Biochemist: The target is the HTH arsR-type domain-containing protein from Bacteria, with this sequence: MSDAALWSALADPHRRAIVALLRERPRPVGEIVEACGLSQPSTSKHLKVLREAGLVRVRQDAQRRVYDLDPAPIVALDAWLEPYRRLWNSSLDALGRRLDETSDDTGRPPPPKD
The binder is a minibinder, and its starting sequence is: GLGEKLKKVREILKKYPEDIQELAYNIFAEAAEETSDPDFMMDFVSYKYGDKAVISGEDAQEIVSILLQ

Here is the predicted structure of the unmutated complex.
Amino acid sequence: MSDAALWSALADPHRRAIVALLRERPRPVGEIVEACGLSQPSTSKHLKVLREAGLVRVRQDAQRRVYDLDPAPIVALDAWLEPYRRLWNSSLDALGRRLDETSDDTGRPPPPKD
Amino acid sequence: GLGEKLKKVREILKKYPEDIQELAYNIFAEAAEETSDPDFMMDFVSYKYGDKAVISGEDAQEIVSILLQ
């Protein structure tokens, strides 16, 4: 799935809330509709965008549709954030300790502890 | 047309009790008026049934397939 699809899918606050809901456990569409406070058609439009971005999967359980989070795009997003976390951690190291002004570019500091 | 598709839907539902037939028919008929997207239709049906498992998933998928032909 392209980067653009992932970013576009997560730009909407309703879609971020759906992702957070599914992180806890898989849910039938009825629970998602209730949690979103949107109409069922509006919720299904959001779910379609998330599905097309690869963020959620759907399975049939009798006549029920059950949605689940696919963690792969989240793992990719986490990896995308890693250099920025290291930059932030580098700034904290420079502030707290005068380790080395020539900082080893190939050995970037680890991400922030918290 | 839609009327012909709904006739096929009634045939699939004949194996169920009469009250289940009416409930399912009305839900799928409403779904077909609301959308022609298979995922939206299945979501609509799933939402309307809630946690109840009143017809088999196989029959539900077949009905959606018929409605979207």
């Amino acid at each position: 799935m392209s980067d653009a699809a992932l970013w576009s899918a997560l730009a909407d606050p309703h879609r971020r809330a759906i992702v957070a809901l599914l992180r806890e456990r898989p849910r039938p569409v009825g629970e998602i509709v209730e949690a979103c406070g949107l109409s069922q058609p509006s919720t299904s439009k959001h779910l379609k965008v998330l599905r097309e971005a690869g963020l959620v999967r759907v399975r049939q359980d009798a006549q029920r549709r059950v949605y689940d989070l696919d963690p792969a795009p989240i793992v990719a997003l986490d990896a995308w954030l890693e250099p920025y976390r290291r930059l932030w951690n580098s700034s904290l190291d420079a502030l707290g300790r005068r380790l080395d002004e020539t900082s080893d570019d190939t050995g970037r500091p680890p991400p922030p502890k918290d | 047309g839609l009327g012909e598709k709904l006739k096929k839907v009634r045939e699939i539902l004949k194996k169920y009790p009469e009250d289940i037939q009416e409930l399912a028919y009305n839900i799928f008929a409403e779904a077909a008026e609301e959308t022609s997207d298979p995922d939206f239709m299945m979501d609509f049906v799933s939402y309307k049934y809630g946690d109840k498992a009143v017809i088999s998933g196989e029959d539900a998928q077949e009905i959606v397939s018929i409605l979207l032909q």
Every structure and every effect we discuss is computed, resting on how a structure prediction model rates the interface, and nothing here has been measured.

Biochemist: Start with M42F, in the binder's helix 3. The starting design has no confidently predicted pose, so I can't say what M42 touches. Does the swap weaken or strengthen the binder's predicted grip on the target?

Structural biologist: Neither; the predicted grip is essentially unchanged, and the starting design stays the best design so far. The variant has no reliable pose either, so there are no contacts to explain the result. Both side chains are large and nonpolar, which may be why so little changes.

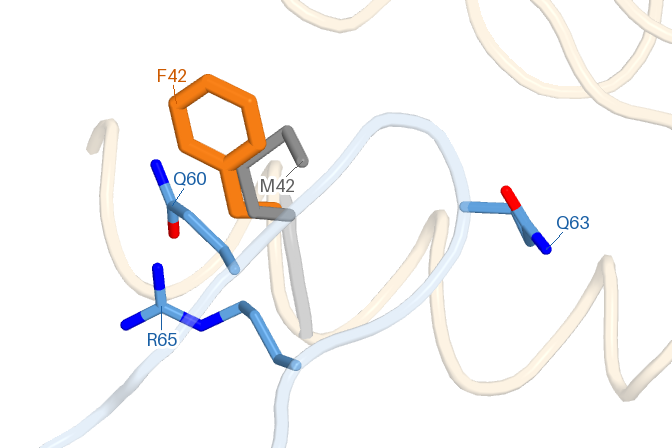
M42F in the binder, with the old side chain in gray, the new one in orange and the target's Q60, Q63 and R65 in blue. Throughout, dashed lines are the polar contacts of just the one model drawn; a bond that most other predictions lack is treated as absent in the text.

Biochemist: Next, F40Y + Y49W, two aromatic-for-aromatic swaps in helix 3. The old contacts are still unknown. Verdict on the pair?

Structural biologist: Neutral, by the predictions, so neither swap is kept. In the variant's model, Y40 rests against the target's P41 and S44, and W49 against its Q63. Aromatic character is preserved at both positions, which probably explains the small effect.

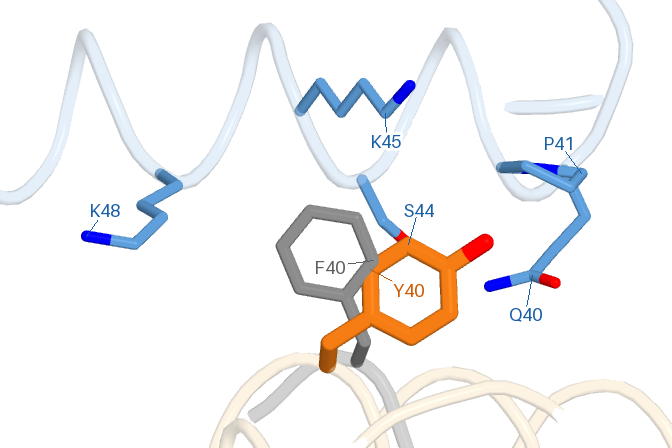
F40Y in the binder, with the target's Q40, P41, S44, K45 and K48.

Biochemist: Now D39L + I55L. D39 is in helix 3 and I55 in a loop, again with no dependable view of their contacts. What's the effect on binding to the target?

Structural biologist: Negative, as predicted, and the starting design remains the best. Neither new leucine can be placed with confidence. D39L removes a negative charge while I55L only reshapes a nonpolar side chain, so I'd suspect the first, but the pair can't be separated.

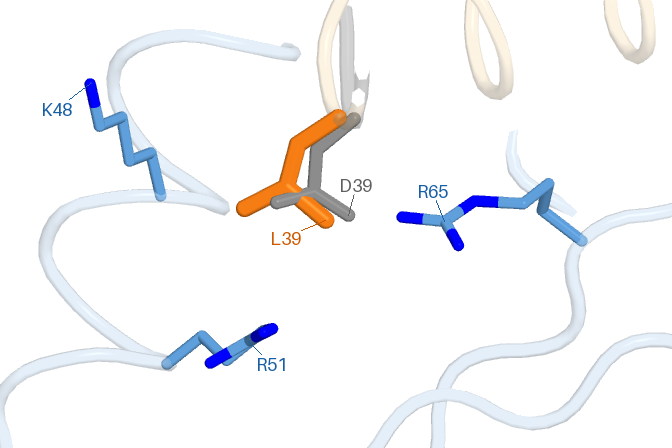
D39L in the binder, with the target's K48, R51 and R65.

Biochemist: Then take D39N alone. It keeps roughly the size of the aspartate and drops its charge. D39's partners are still unresolved. Is the predicted grip weaker or stronger?

Structural biologist: Weaker, and the swap is dropped. The model shows no trustworthy contacts before or after. Since size barely changes, the likely inference is that the negative charge itself is useful here.

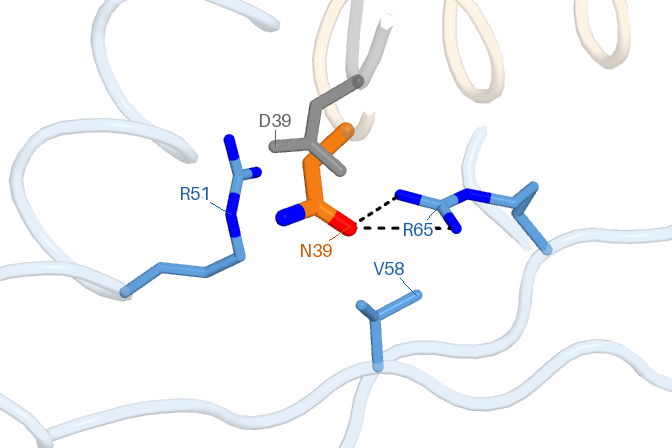
D39N in the binder, with the target's R51, V58 and R65.

Biochemist: D39G + A60P removes the side chain at 39 altogether and puts a proline in helix 4. Neither old residue has a known contact. Verdict?

Structural biologist: Detrimental, according to the predictions, so the best design so far is unchanged. There is no confident pose to consult. Glycine loses the charge, and proline tends to disturb helices; either could be responsible.

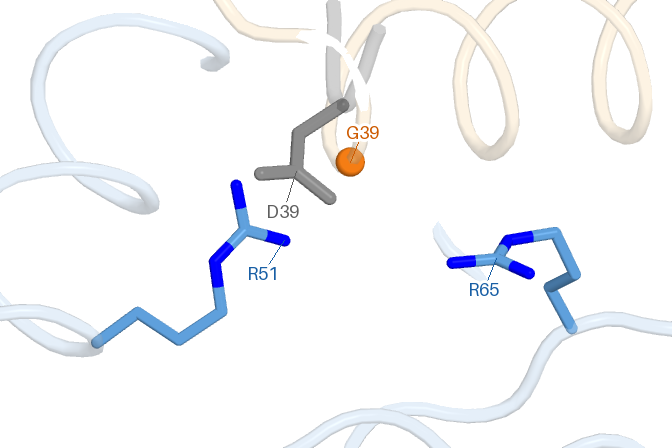
D39G in the binder, with the target's R51 and R65.

Biochemist: D43E, also in helix 3, keeps the negative charge and lengthens the side chain. What D43 touches is not yet clear. The effect on binding?

Structural biologist: Negative, in the predictions, and D43 stays. With no dependable contacts on either side, the reason is tentative: charge is conserved, so the extra length may be what fits poorly.

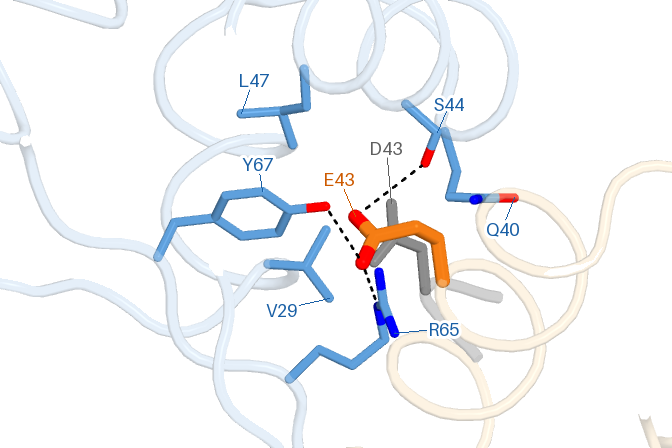
D43E in the binder, with the target's V29, Q40, S44, L47, R65 and Y67.

Biochemist: Q61M, in helix 4, trades a polar side chain for a nonpolar one. Q61's contacts are unknown too. Does it weaken or strengthen the predicted grip?

Structural biologist: Neither; the modelled grip is about the same, and Q61 is retained. M61 makes only a glancing contact with the target's Q60, so this position probably has little influence.

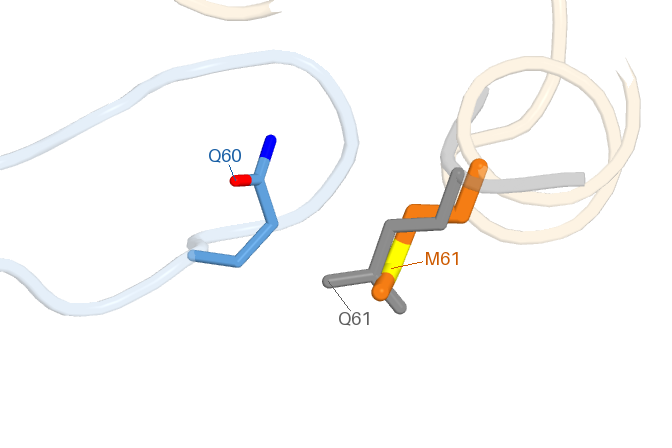
Q61M in the binder, with the target's Q60.

Biochemist: M42F returns, this time with Y49F: M42F + Y49F, both in helix 3 of the starting design. Verdict?

Structural biologist: Beneficial, and by a large margin in the predictions. This variant becomes the best design so far, and its pose is now confident. F42 packs against the target's Q60 and R65, on neighboring strands, and F49 against Q63 in the loop between them. M42F alone did little, so the gain needs Y49F, either by itself or in combination. Losing tyrosine's polar hydroxyl may help at 49, though no variant tests that swap alone.

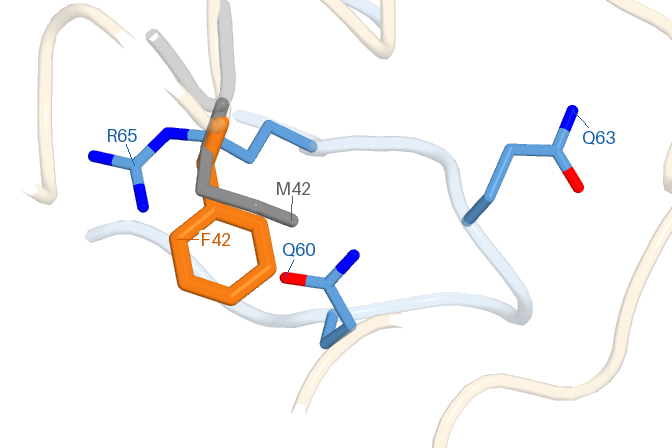
M42F in the binder, with the target's Q60, Q63 and R65.

Biochemist: With a pose to read, A60R: A60 in helix 4 packs against the target's Q63. What does arginine do to binding?

Structural biologist: Negative, and strongly so in the predictions. A60 stays. The confident pose disappears, so no new contacts can be read. Arginine is far bulkier than alanine and charged, and there may be no room for it against Q63.

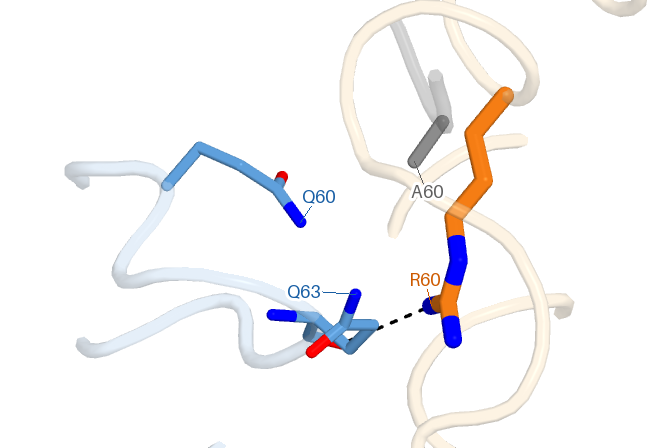
A60R in the binder, with the target's Q60 and Q63.

Biochemist: S46L, in helix 3. S46 packs against the target's R64 and R65, and its side chain hydrogen-bonds to the backbone of R65. Is the predicted grip weakened or strengthened?

Structural biologist: Weakened, severely, so serine is kept. The pose is again lost. Leucine is larger and cannot make a side-chain hydrogen bond, which likely costs the contact with R65.

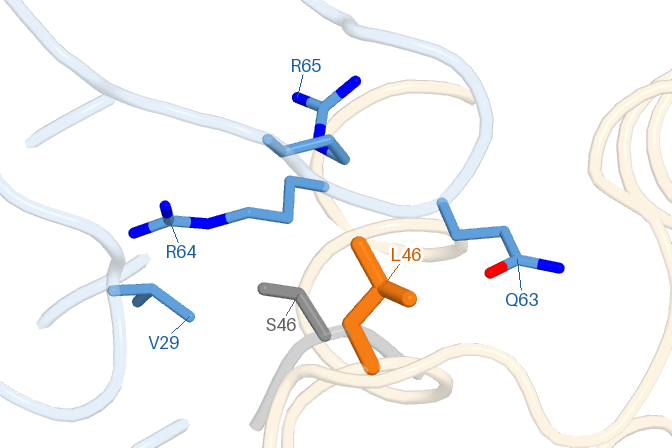
S46L in the binder, with the target's V29, Q63, R64 and R65.

Biochemist: V45F, next door in helix 3. V45 only grazes the target's Q63. Verdict?

Structural biologist: Detrimental, in the predictions, and V45 remains. F45 gets no more from Q63 than valine did. Elsewhere, the binder's D37 gains a salt bridge with K48 and D51 gains one with R64, but D51's backbone hydrogen bond to R64 and the backbone pairing of I55 with Q63 both vanish. The bulkier ring may shift the binder slightly, at the expense of those backbone bonds.

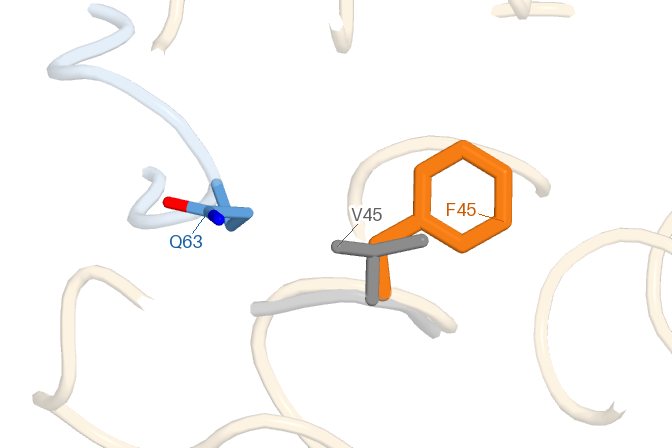
V45F in the binder, with the target's Q63.

Biochemist: D39Y + V54A. D39 now shows its partners: it packs against the target's R51, in a helix, and R65, in a strand, with salt bridges to both. V54, in a loop, gives a backbone hydrogen bond to Q63. The effect?

Structural biologist: Neutral, as predicted, and neither swap is adopted. Y39 loses the salt bridges but packs on K48, R51 and R65 and hydrogen-bonds to Y67 and to the backbone of K48. A54 barely meets Q63, and the backbone bonds from D51 and I55 are missing. Tyrosine's size and polar group may make up for the lost charge.

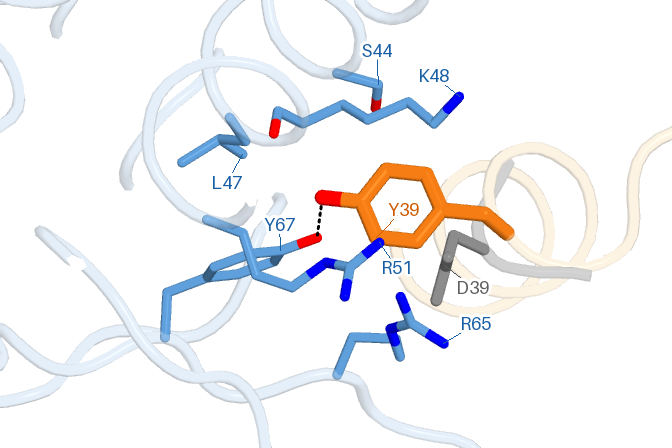
D39Y in the binder, with the target's S44, L47, K48, R51, R65 and Y67.

Biochemist: F40E, in helix 3. F40 packs against S44, K45 and K48 in a target helix. Does glutamate weaken or strengthen the predicted grip?

Structural biologist: It strengthens it, plainly, and the variant becomes the best design so far. E40 forms a salt bridge with K45. Beyond the swap, D37 gains a salt bridge with K48 and D51 packs on P28. A negative side chain suits this lysine-bearing stretch, which is the likely reason.

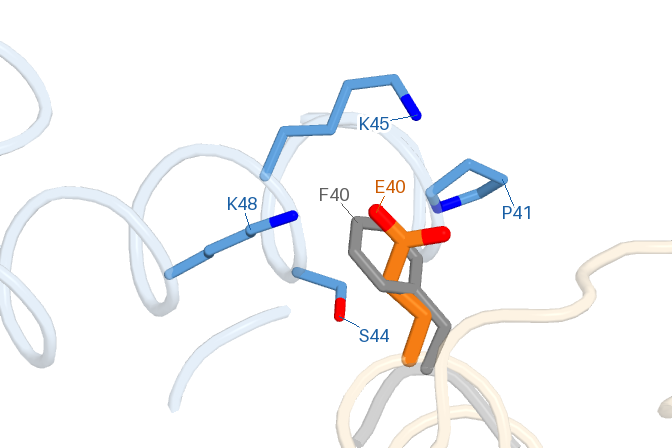
F40E in the binder, with the target's P41, S44, K45 and K48.

Biochemist: D43E + D51V. D43 packs on the target's V29, S44, R65 and Y67, with hydrogen bonds to S44 and Y67 and a salt bridge to R65. D51, in a loop, packs on P28; its side chain bonds to the backbone of G30 and E31, and its own backbone to R64. Verdict?

Structural biologist: Detrimental, and heavily so in the predictions, so both aspartates stay. No confident pose survives. Valine cannot replace D51's side-chain hydrogen bonds, and D43E already looked unfavorable alone, but the shares can't be divided.

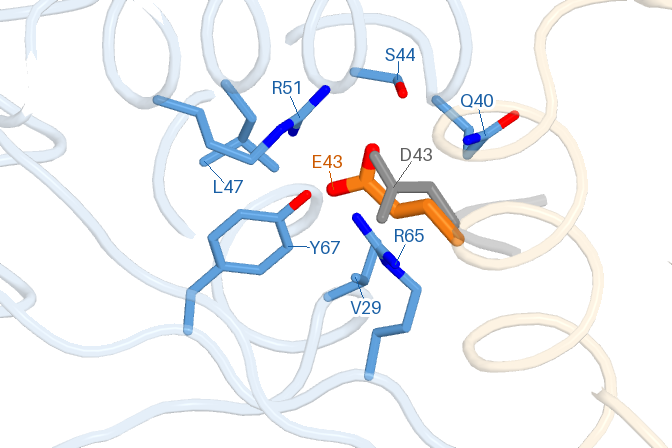
D43E in the binder, with the variant laid onto the earlier design's pose and the target's V29, Q40, S44, L47, R51, R65 and Y67.

Biochemist: Y25H + D37Y. Y25, in helix 2, has no steady contact with the target; D37, in a loop, has its salt bridge with K48. The effect on binding?

Structural biologist: Positive, in the predictions, and this variant becomes the best design so far. The contacts don't explain why: neither H25 nor Y37 holds a steady contact, and the K48 salt bridge is gone. The only gain is D51 packing on G30. Which swap helps remains open.

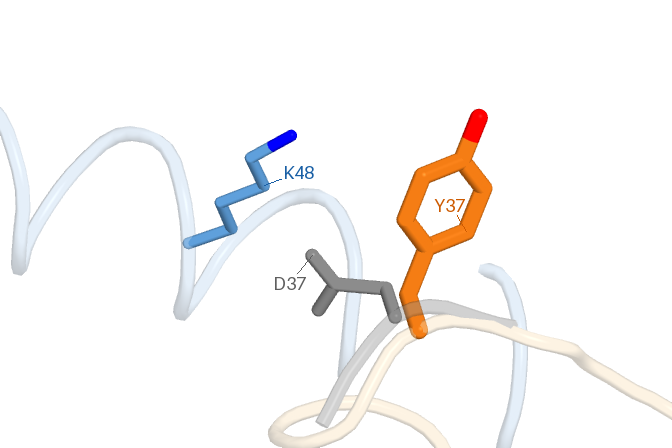
D37Y in the binder, with the target's K48.

Biochemist: G3N + A53K. G3, in helix 1, has no steady contact with the target, while A53, in a loop, lightly touches A62, Q63 and R64. Is the predicted grip weaker or stronger?

Structural biologist: Weaker, so neither swap is kept. N3 still touches nothing steadily. K53 packs on D61 and A62 and forms a salt bridge with D61, but it also sits near the like-charged R64. S46 loses its packing on V29, and D51 its packing on G30. Repulsion from R64 may contribute, though the two swaps were not separated.

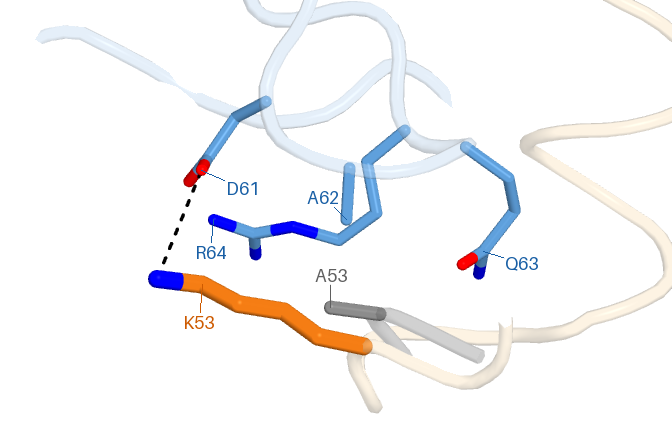
A53K in the binder, with the target's D61, A62, Q63 and R64.

Biochemist: So which design comes out best overall?

Structural biologist: The one carrying Y25H, D37Y, F40E, M42F and Y49F, predicted to be far better than the start, with a confident interface: GLGEKLKKVREILKKYPEDIQELAHNIFAEAAEETSYPDEMFDFVSYKFGDKAVISGEDAQEIVSILLQ

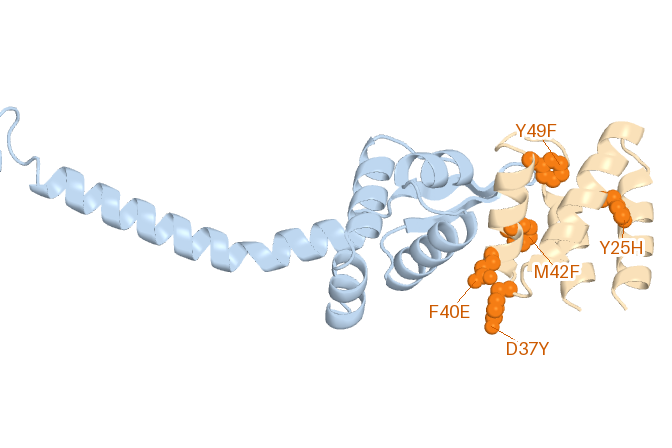
The whole final complex, with the target in pale blue, the binder in pale orange and the side chains that differ from the start as orange spheres.

Biochemist: What does this target want from a binder, then?

Structural biologist: The predictions favor negative charge from helix 3 toward the target's basic residues. D39 faces R51 and R65; asparagine alone does worse there, while tyrosine holds even, at least alongside V54A. E40 pairs with K45. D43 reaches R65, S44 and Y67, and it should stay aspartate, since the longer glutamate does worse.

Biochemist: And the uncharged positions?

Structural biologist: Phenylalanines at 42 and 49 pack around Q60, Q63 and R65, and they are favored as a pair. S46 should stay small and able to hydrogen-bond, and A60 should stay small. V45 is better left alone than enlarged to phenylalanine.

Biochemist: The loop?

Structural biologist: Keep D51, which holds the backbone of G30 and E31, though its swap was only tried together with D43E. The backbone from D51 to I55 also bonds with R64 and Q63, so changes that disturb that path look risky. Avoid arginine at 60, and be wary of lysine at 53, near R64. The benefit of Y25H + D37Y is best treated as a prediction still lacking an explanation.